Designing a minibinder against a head-tail adaptor protein

The target was a head-tail adaptor protein, with the sequence: MNKSSITTMNQLNNPARFNKLVHYEELKEYQNDDGHWIEGWKKSDLGTTYAQIRNIRGNEFIMAGAAQAKISARINTRYRKDVEEKYYELGEKLRLNYKGRIFEIEYLNNLEEKNIEHEFIVNEVR

The starting minibinder had the sequence: MNISREEARRRFYELKGKVLALAAAPEITEEMAEEMLLFLIEMNKLPIPLKNPEVRESMKEAQRAHNRALERLRRAQQ

Structure prediction before any mutation:
């Protein structure tokens, strides 16, 4: 619990921590009523998943300066092969939504390569 | 990104090398693990196709190195 930083992976033995329902969204092209092609975020066929959302305060400023990355939270979920494959296909066109809070995915990690838990490194969009 | 596909490819493999070099260090610190993560984030955002199997496997190789480094860091903190 008091171990700092990005090394808190071994909290996997508490399944109650996945208590926030998030859904996936995909950026899709479609025609509007005028026949023009536009882009919009739509719910993904990946559906929903229960997640742990861990906010990162203060680190966002420092890390943004180092690699131009804005990191505001870590979102942990159970491993899903379909989610991982869709992310490699879509990249920035896949995002997470929790009660209207929008999280862009900066990086997706299969923790310890065990196919048990995913960790999304995310930036919340205002 | 305002870089060419060729420049993005060179940068991608440069960053992969940096992640692997940090992961090969005899001791892993939290700062090194954060640096690896930032390199991985940049690799992930470069305009190269992760659909390409070679690129995807290289990304996974760097991810594996980072995960092993995190495991080493966790053990060292016990």
């Amino acid at each position: 619990m008091n171990k700092s930083s990005i090394t808190t992976m071994n909290q996997l033995n508490n399944p109650a921590r996945f208590n926030k329902l998030v859904h996936y969204e995909e950026l899709k092209e479609y025609q509007n009523d005028d026949g023009h092609w536009i882009e919009g975020w739509k719910k993904s066929d990946l559906g929903t998943t229960y997640a742990q959302i861990r906010n990162i305060r203060g680190n966002e400023f420092i890390m943004a300066g180092a690699a131009q990355a804005k990191i505001s939270a870590r979102i942990n979920t159970r491993y899903r092969k379909d989610v991982e494959e869709k992310y490699y296909e879509l990249g920035e066109k896949l995002r997470l939504n929790y009660k209207g809070r929008i999280f862009e995915i900066e990086y997706l990690n299969n923790l310890e390569e065990k196919n048990i838990e995913h960790e999304f490194i995310v930036n919340e969009v205002r | 990104m305002n870089i060419s596909r060729e420049e993005a490819r060179r940068r991608f493999y440069e960053l992969k090398g940096k992640v692997l070099a940090l992961a090969a260090a005899p001791e892993i610190t939290e700062e090194m693990a954060e640096e690896m993560l930032l390199f991985l984030i940049e690799m992930n955002k470069l305009p190269i196709p992760l659909k390409n199997p070679e690129v995807r496997e290289s990304m996974k190789e760097a991810q594996r190195a980072h995960n092993r480094a995190l495991e080493r860091l966790r053990r060292a903190q016990q």

Every structure and binding outcome described here was computed, and none came from a measurement.

The first mutant, L50->Y/Q63->H, was predicted to bind far more weakly than the starting design, which served as the template. In the template, L50 lay in a loop against target Y88, while Q63, on helix 3, hydrogen bonded to target Y88, Y107 and the backbone of L108. The mutant had no reliable bound structure. A rigid histidine ring may have been unable to reproduce the bonds of glutamine, but either mutation could have been responsible.

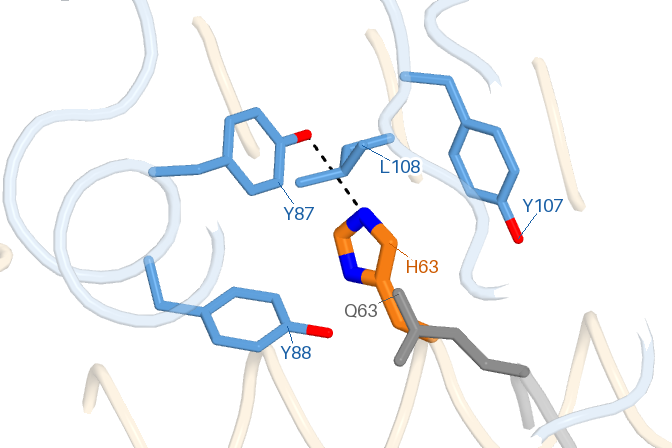
Q63->H is shown near target Y87, Y88, Y107 and L108, with the old side chain in gray, the new one in orange and target residues in blue. Throughout, dashed lines are the polar contacts of just the one model drawn; only those that persist from model to model count as bonds in the text.

For E30->I/Q63->W, predicted affinity fell steeply. Binder E30, on helix 2, had made no consistent contact with the target, so suspicion rested on position 63, where a bulky indole replaced an amide with several polar partners. The complex could not be modelled with confidence, and the two mutations could not be separated.

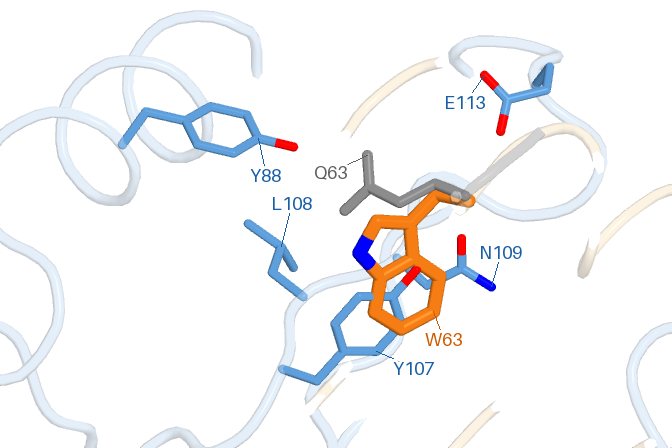
Q63->W is overlaid on the template's pose, with target Y88, Y107, L108, N109 and E113.

The single mutation N67->K was predicted to be severely damaging. From helix 3, N67 had hydrogen bonded to target N109, E113 and the backbone of N110. Lysine might seem a good partner for a glutamate, yet no dependable binding mode emerged. The likely reason was that asparagine both donates and accepts hydrogen bonds at short range, whereas lysine is longer and only donates.

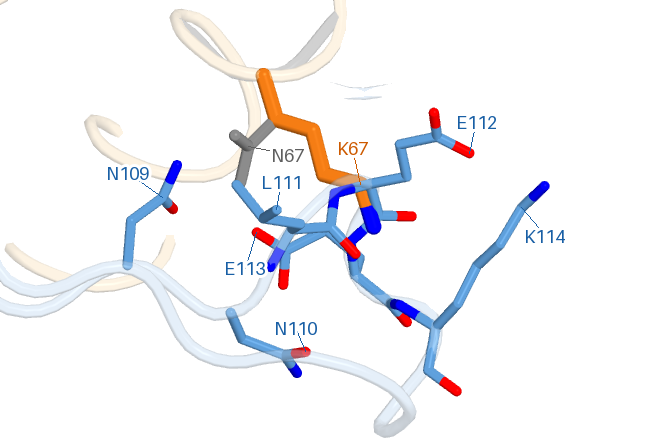
N67->K is overlaid on the template's pose, with target N109, N110, E112 and E113.

R74->Q was predicted to diminish binding. Binder R74, farther along helix 3, had only grazed target E112. The glutamine rested against target M9 instead, and binder N67 lost its hydrogen bond to target E113. That loss, perhaps together with the removal of a positive charge near an acidic loop, appeared to outweigh the new contact.

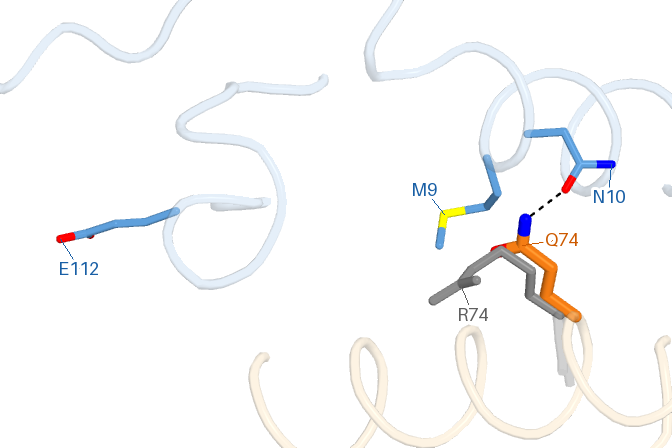
R74->Q is shown with target M9, N10 and E112.

Q77->L was predicted to be tolerated, with little change in binding. Near the binder's C terminus, Q77 had touched target K3 and formed a backbone hydrogen bond with it, whereas the leucine found no lasting partner. Elsewhere, binder N44 gained contact with target Y107, while binder L38 and I41 lost contact with target M63 and A69, respectively. The interaction with K3 seemed dispensable, and the template was kept.

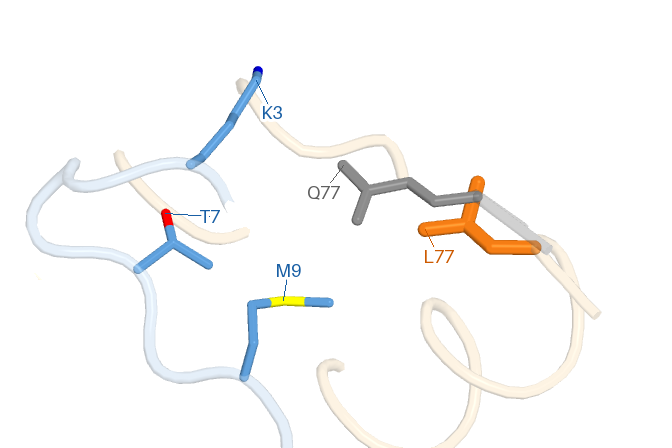
Q77->L is shown with target K3, T7 and M9.

The predicted effect of H66->M/N67->Q was strongly negative. Binder H66 had no regular partner on the target, while N67 held the hydrogen bonds around target N109. Glutamine kept the amide but added a methylene, which may have carried the group past its partners. The mutant's placement was uncertain, and a contribution from the methionine could not be excluded.

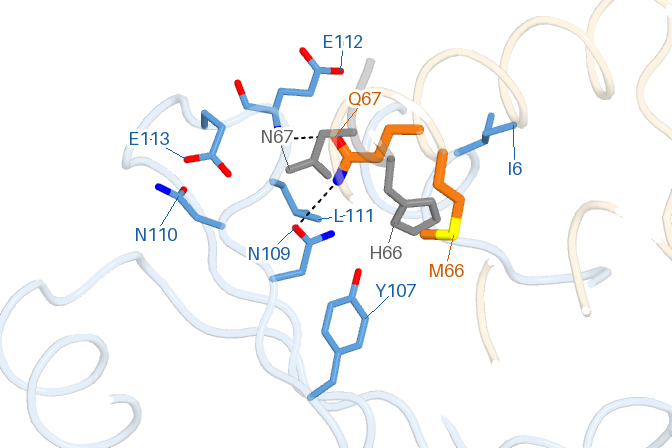
H66->M/N67->Q is shown with target Y107, N109, N110, E112 and E113.

The Q63->E/R74->L mutant was expected to be a weaker binder. No trustworthy complex was obtained to show what replaced the hydrogen bonds of binder Q63 or the slight contact of R74 with target E112. Glutamate has the shape of glutamine but cannot donate a hydrogen bond when charged. Both mutations also made the binder more negative beside an acidic surface, so either may have contributed.

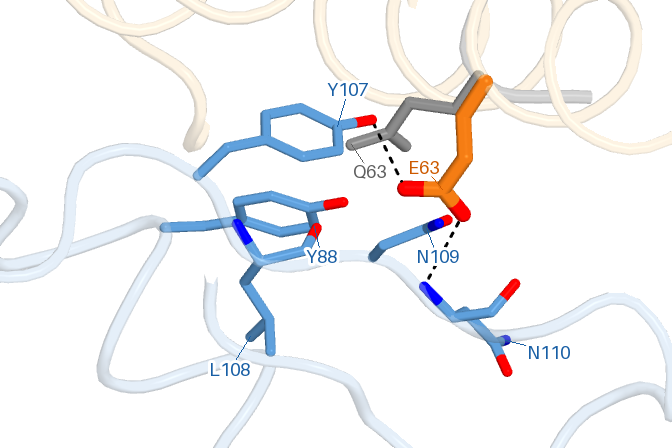
Q63->E is shown with target Y88, Y107, L108, N109 and N110.

With L37->N, predicted affinity dropped sharply. L37 had projected from helix 2 onto the ring of target Y107, and without it the binder had no well-defined position. Asparagine is close to leucine in size, but burying its amide costs hydrogen bonds to water. The result suggested that this part of Y107 needed a nonpolar cover.

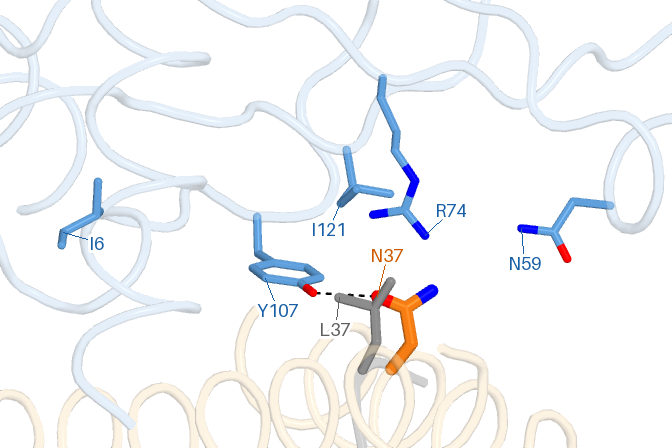
L37->N is shown with target I6, N59, R74, Y107 and I121.

E35->R/N67->Q was predicted to diminish binding greatly. The charge reversal fell on a helix 2 residue with no persistent target contact, while the glutamine again displaced the asparagine bonded to target N109, N110 and E113. The bound arrangement was unresolved. Two mutants sharing N67->Q had now fared alike, which implicated that mutation without isolating it.

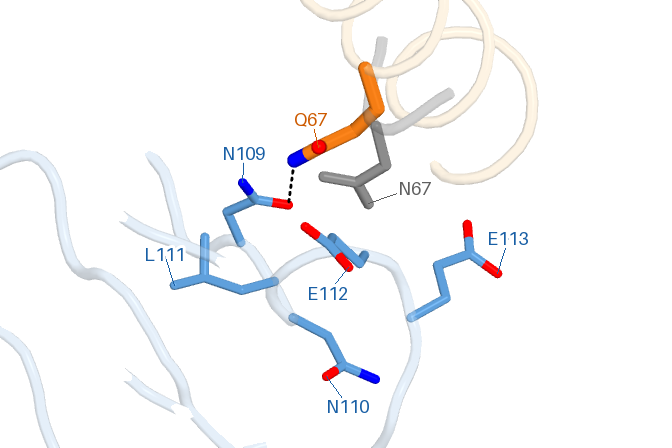
N67->Q is shown with target N109, N110, L111, E112 and E113.

L40->D/R64->M also had a large negative predicted effect. Binder L40, one helical turn from L37, had leaned on target Y107, and binder R64 had lain against target E113. The mutant put a carboxylate beside an aromatic ring and removed a positive charge beside a glutamate. Both changes were plausibly unfavorable, and no credible complex was available to distinguish them.

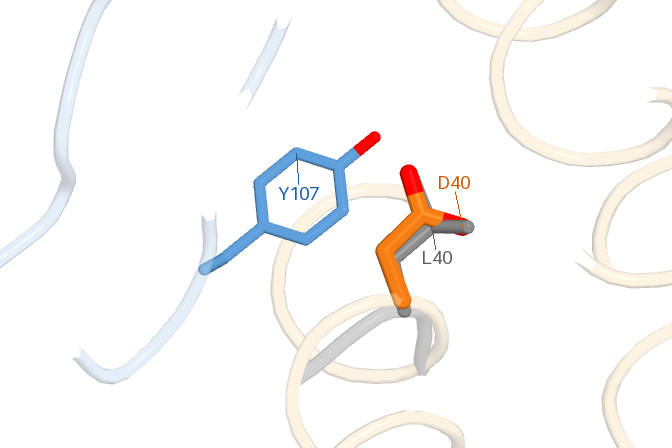
L40->D is overlaid on the template's pose, with target Y107.

L40->V/I41->T was expected to give a much weaker binder. In the template, L40 covered target Y107, and I41 fitted against target A69 and E106. Both replacements were smaller, threonine was more polar, and valine favors helices less than leucine does. The mutant could not be placed reliably, perhaps because the pair left the nonpolar face of helix 2 underfilled.

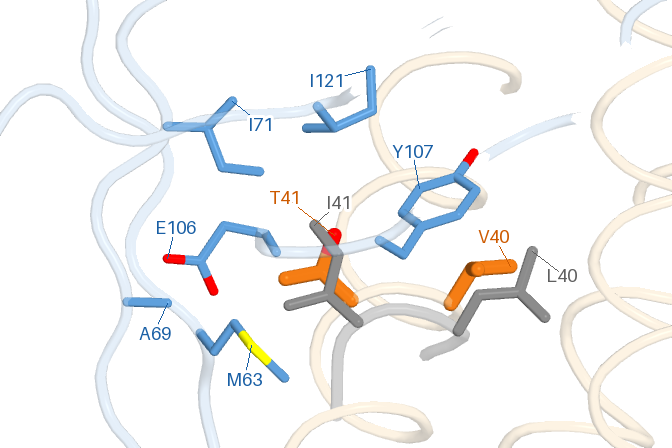
L40->V/I41->T is shown with target M63, A69, I71, E106, Y107 and I121.

N44->S/K51->A was predicted to boost binding substantially. On helix 2, N44 had lain against target Y87 and hydrogen bonded to both that residue and the backbone of target E106. Serine kept only the bond to Y87. In the following loop, binder K51 had just brushed target Y88 and E89, whereas A51 formed a backbone-to-backbone hydrogen bond with Y88. Binder Q63 lost its bond to target Y88, but gained contact with N109 and a bond to the backbone of N110. The smaller side chains may have let the binder settle more closely, although neither mutation could be credited alone. This mutant became the template.

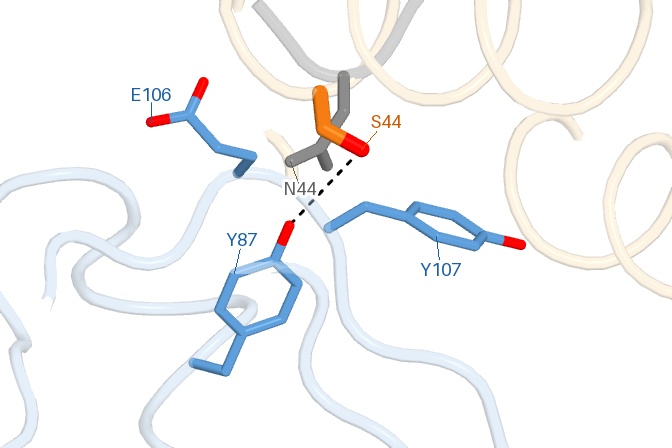
N44->S is shown with target Y87, E106 and Y107.

On the new template, L50->Y was predicted to be highly damaging. Tyrosine still touched target Y88, as leucine had. However, binder A51 lost its backbone bond to Y88, and binder Q63 lost its bond to the backbone of target N110. Both bonds had appeared with the previous mutant, so the larger ring probably pushed the loop out of its favorable position.

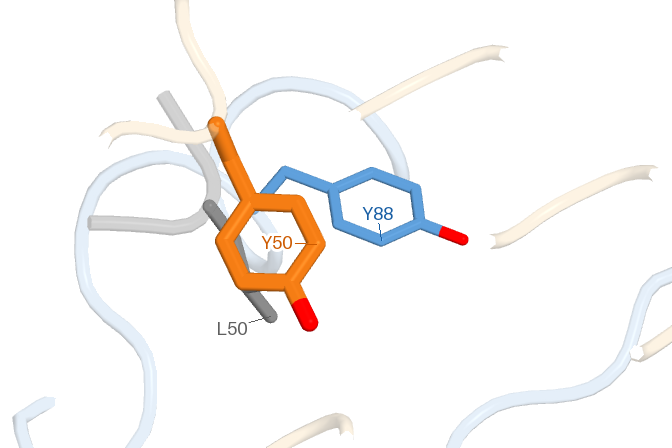
L50->Y is shown with target Y88.

With Q63->R, predicted affinity rose. The glutamine had hydrogen bonded to target Y107 and the backbones of L108 and N110. Arginine gave up those bonds, stayed in contact with target N109, and formed salt bridges with target E84 and E113. Its long, flexible side chain apparently brought a positive charge within reach of both carboxylates, which the earlier histidine, tryptophan and glutamate were ill suited to do. The mutation was carried forward in the template.

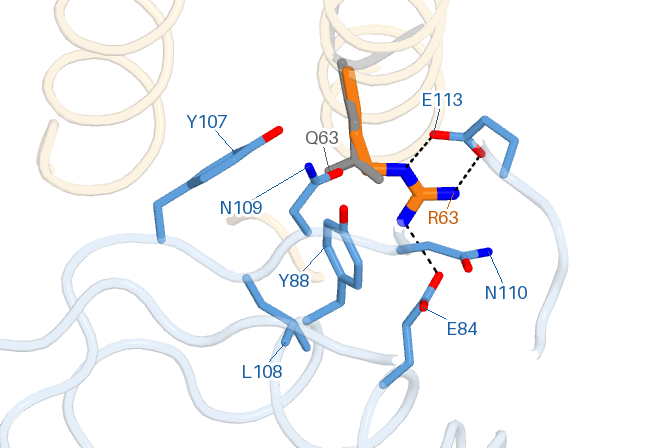
Q63->R is shown with target E84, Y88, Y107, N109, N110 and E113.

R63->Y produced a steep fall in predicted affinity. A neutral tyrosine could not replace the salt bridges to target E84 and E113, and no convincing bound structure remained. Together with the histidine and tryptophan mutants, this suggested that the site suited a flexible hydrogen bond donor better than a rigid ring.

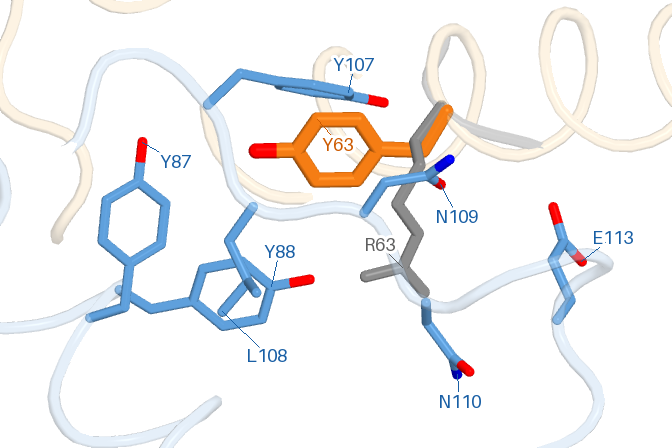
R63->Y is shown with target Y87, Y88, Y107, N109 and E113.

The A21->E/N67->Q mutant was expected to bind much more weakly than the template. Binder A21, on helix 1, had no stable contact with the target. N67 retained its hydrogen bonds and now also nestled against target E112 and E113. The mutant's orientation was indeterminate, and the glutamine was again the likelier cause, although the new glutamate might have disturbed the binder's fold.

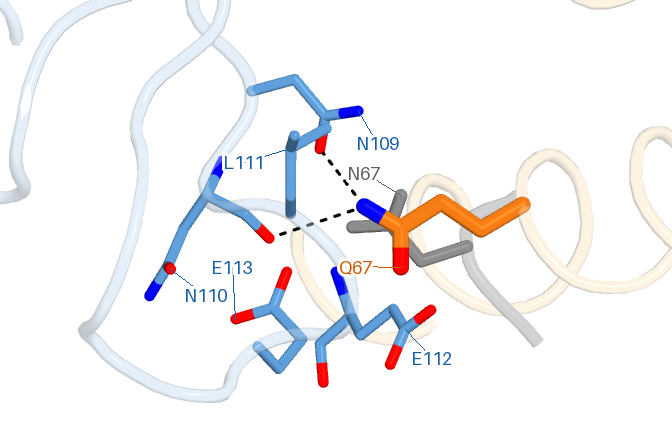
N67->Q is shown with target N109, N110, L111, E112 and E113.

On its own, N67->Q was predicted to diminish binding severely. The close fit of binder N67 against target N109, N110, E112 and E113 gave way to a complex too uncertain to interpret. One added methylene was thus sufficient in this template, and it probably accounted for much of the loss in the double mutants that contained it. As with lysine, the side chain seemed too long for the site.

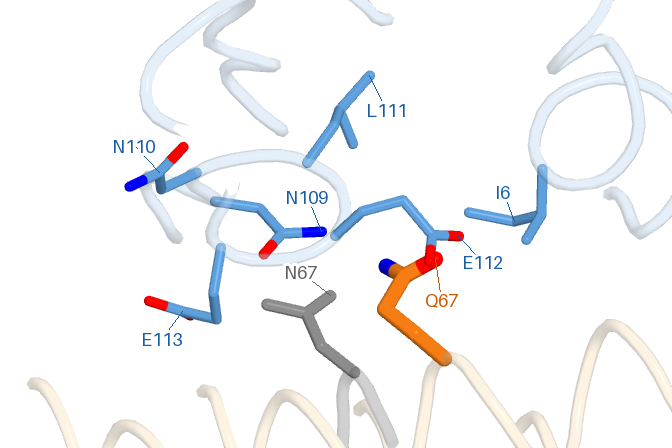
N67->Q is shown with target I6, N109, N110, E112 and E113.

E30->R left predicted affinity essentially unchanged. Neither glutamate nor arginine at this helix 2 position engaged the target consistently, and the only loss was a contact between binder I41 and target Y107. Tolerance of a charge reversal suggested that position 30 lay outside the working interface, and supported the view that tryptophan had been the greater problem in E30->I/Q63->W. The template was retained.

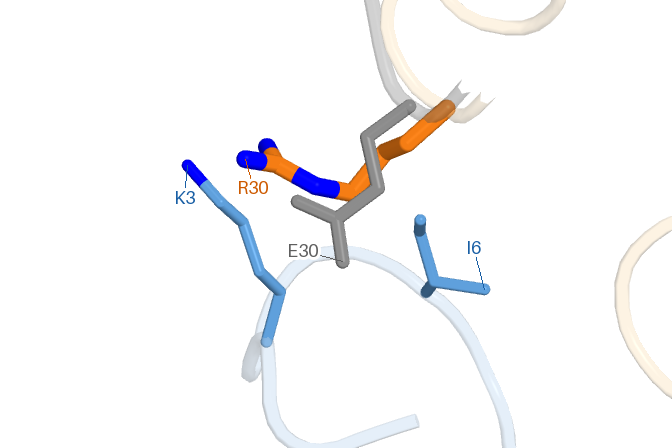
E30->R is shown with target K3 and I6.

The best design overall carried N44->S/K51->A/Q63->R and was predicted to bind far more strongly than the starting design, through a confidently modelled interface.

Its sequence was: MNISREEARRRFYELKGKVLALAAAPEITEEMAEEMLLFLIEMSKLPIPLANPEVRESMKEARRAHNRALERLRRAQQ

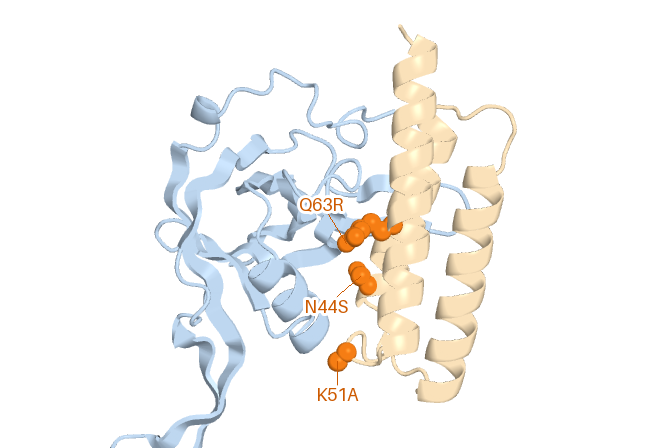
The final complex is shown with the target in pale blue, the binder in pale orange and the side chains that differ from the start as orange spheres.

Taken together, the predictions favored a nonpolar face on binder helix 2. L37, L40 and I41 surrounded target Y107, as did M59 from helix 3, while L38 and F39 met the target strand around A67. A polar residue at 37 was disfavored, as were mutants that shortened 40 and 41 together or placed aspartate at 40. Binder K45 formed salt bridges with target E92 and E106, although it was never varied.

Around target Y87 and Y88, the predictions favored compact side chains: leucine over tyrosine at binder position 50, and the pair S44 and A51. In the final model, S44 bonded to the backbone of target E106, and A51 to that of Y88.

On helix 3, the predictions favored arginine at 63, bridging target E84 and E113, and asparagine at 67, bonding to target N109, N110 and E113. The arginines at 64 and 74, beside the same acidic loop, also appeared worth keeping, though only 74 was changed alone. Positions 30 and 77 accepted a substitution with little predicted effect. The changes to avoid were rings, and probably negative charge, at 63, and a longer side chain at 67, even one bearing the same amide.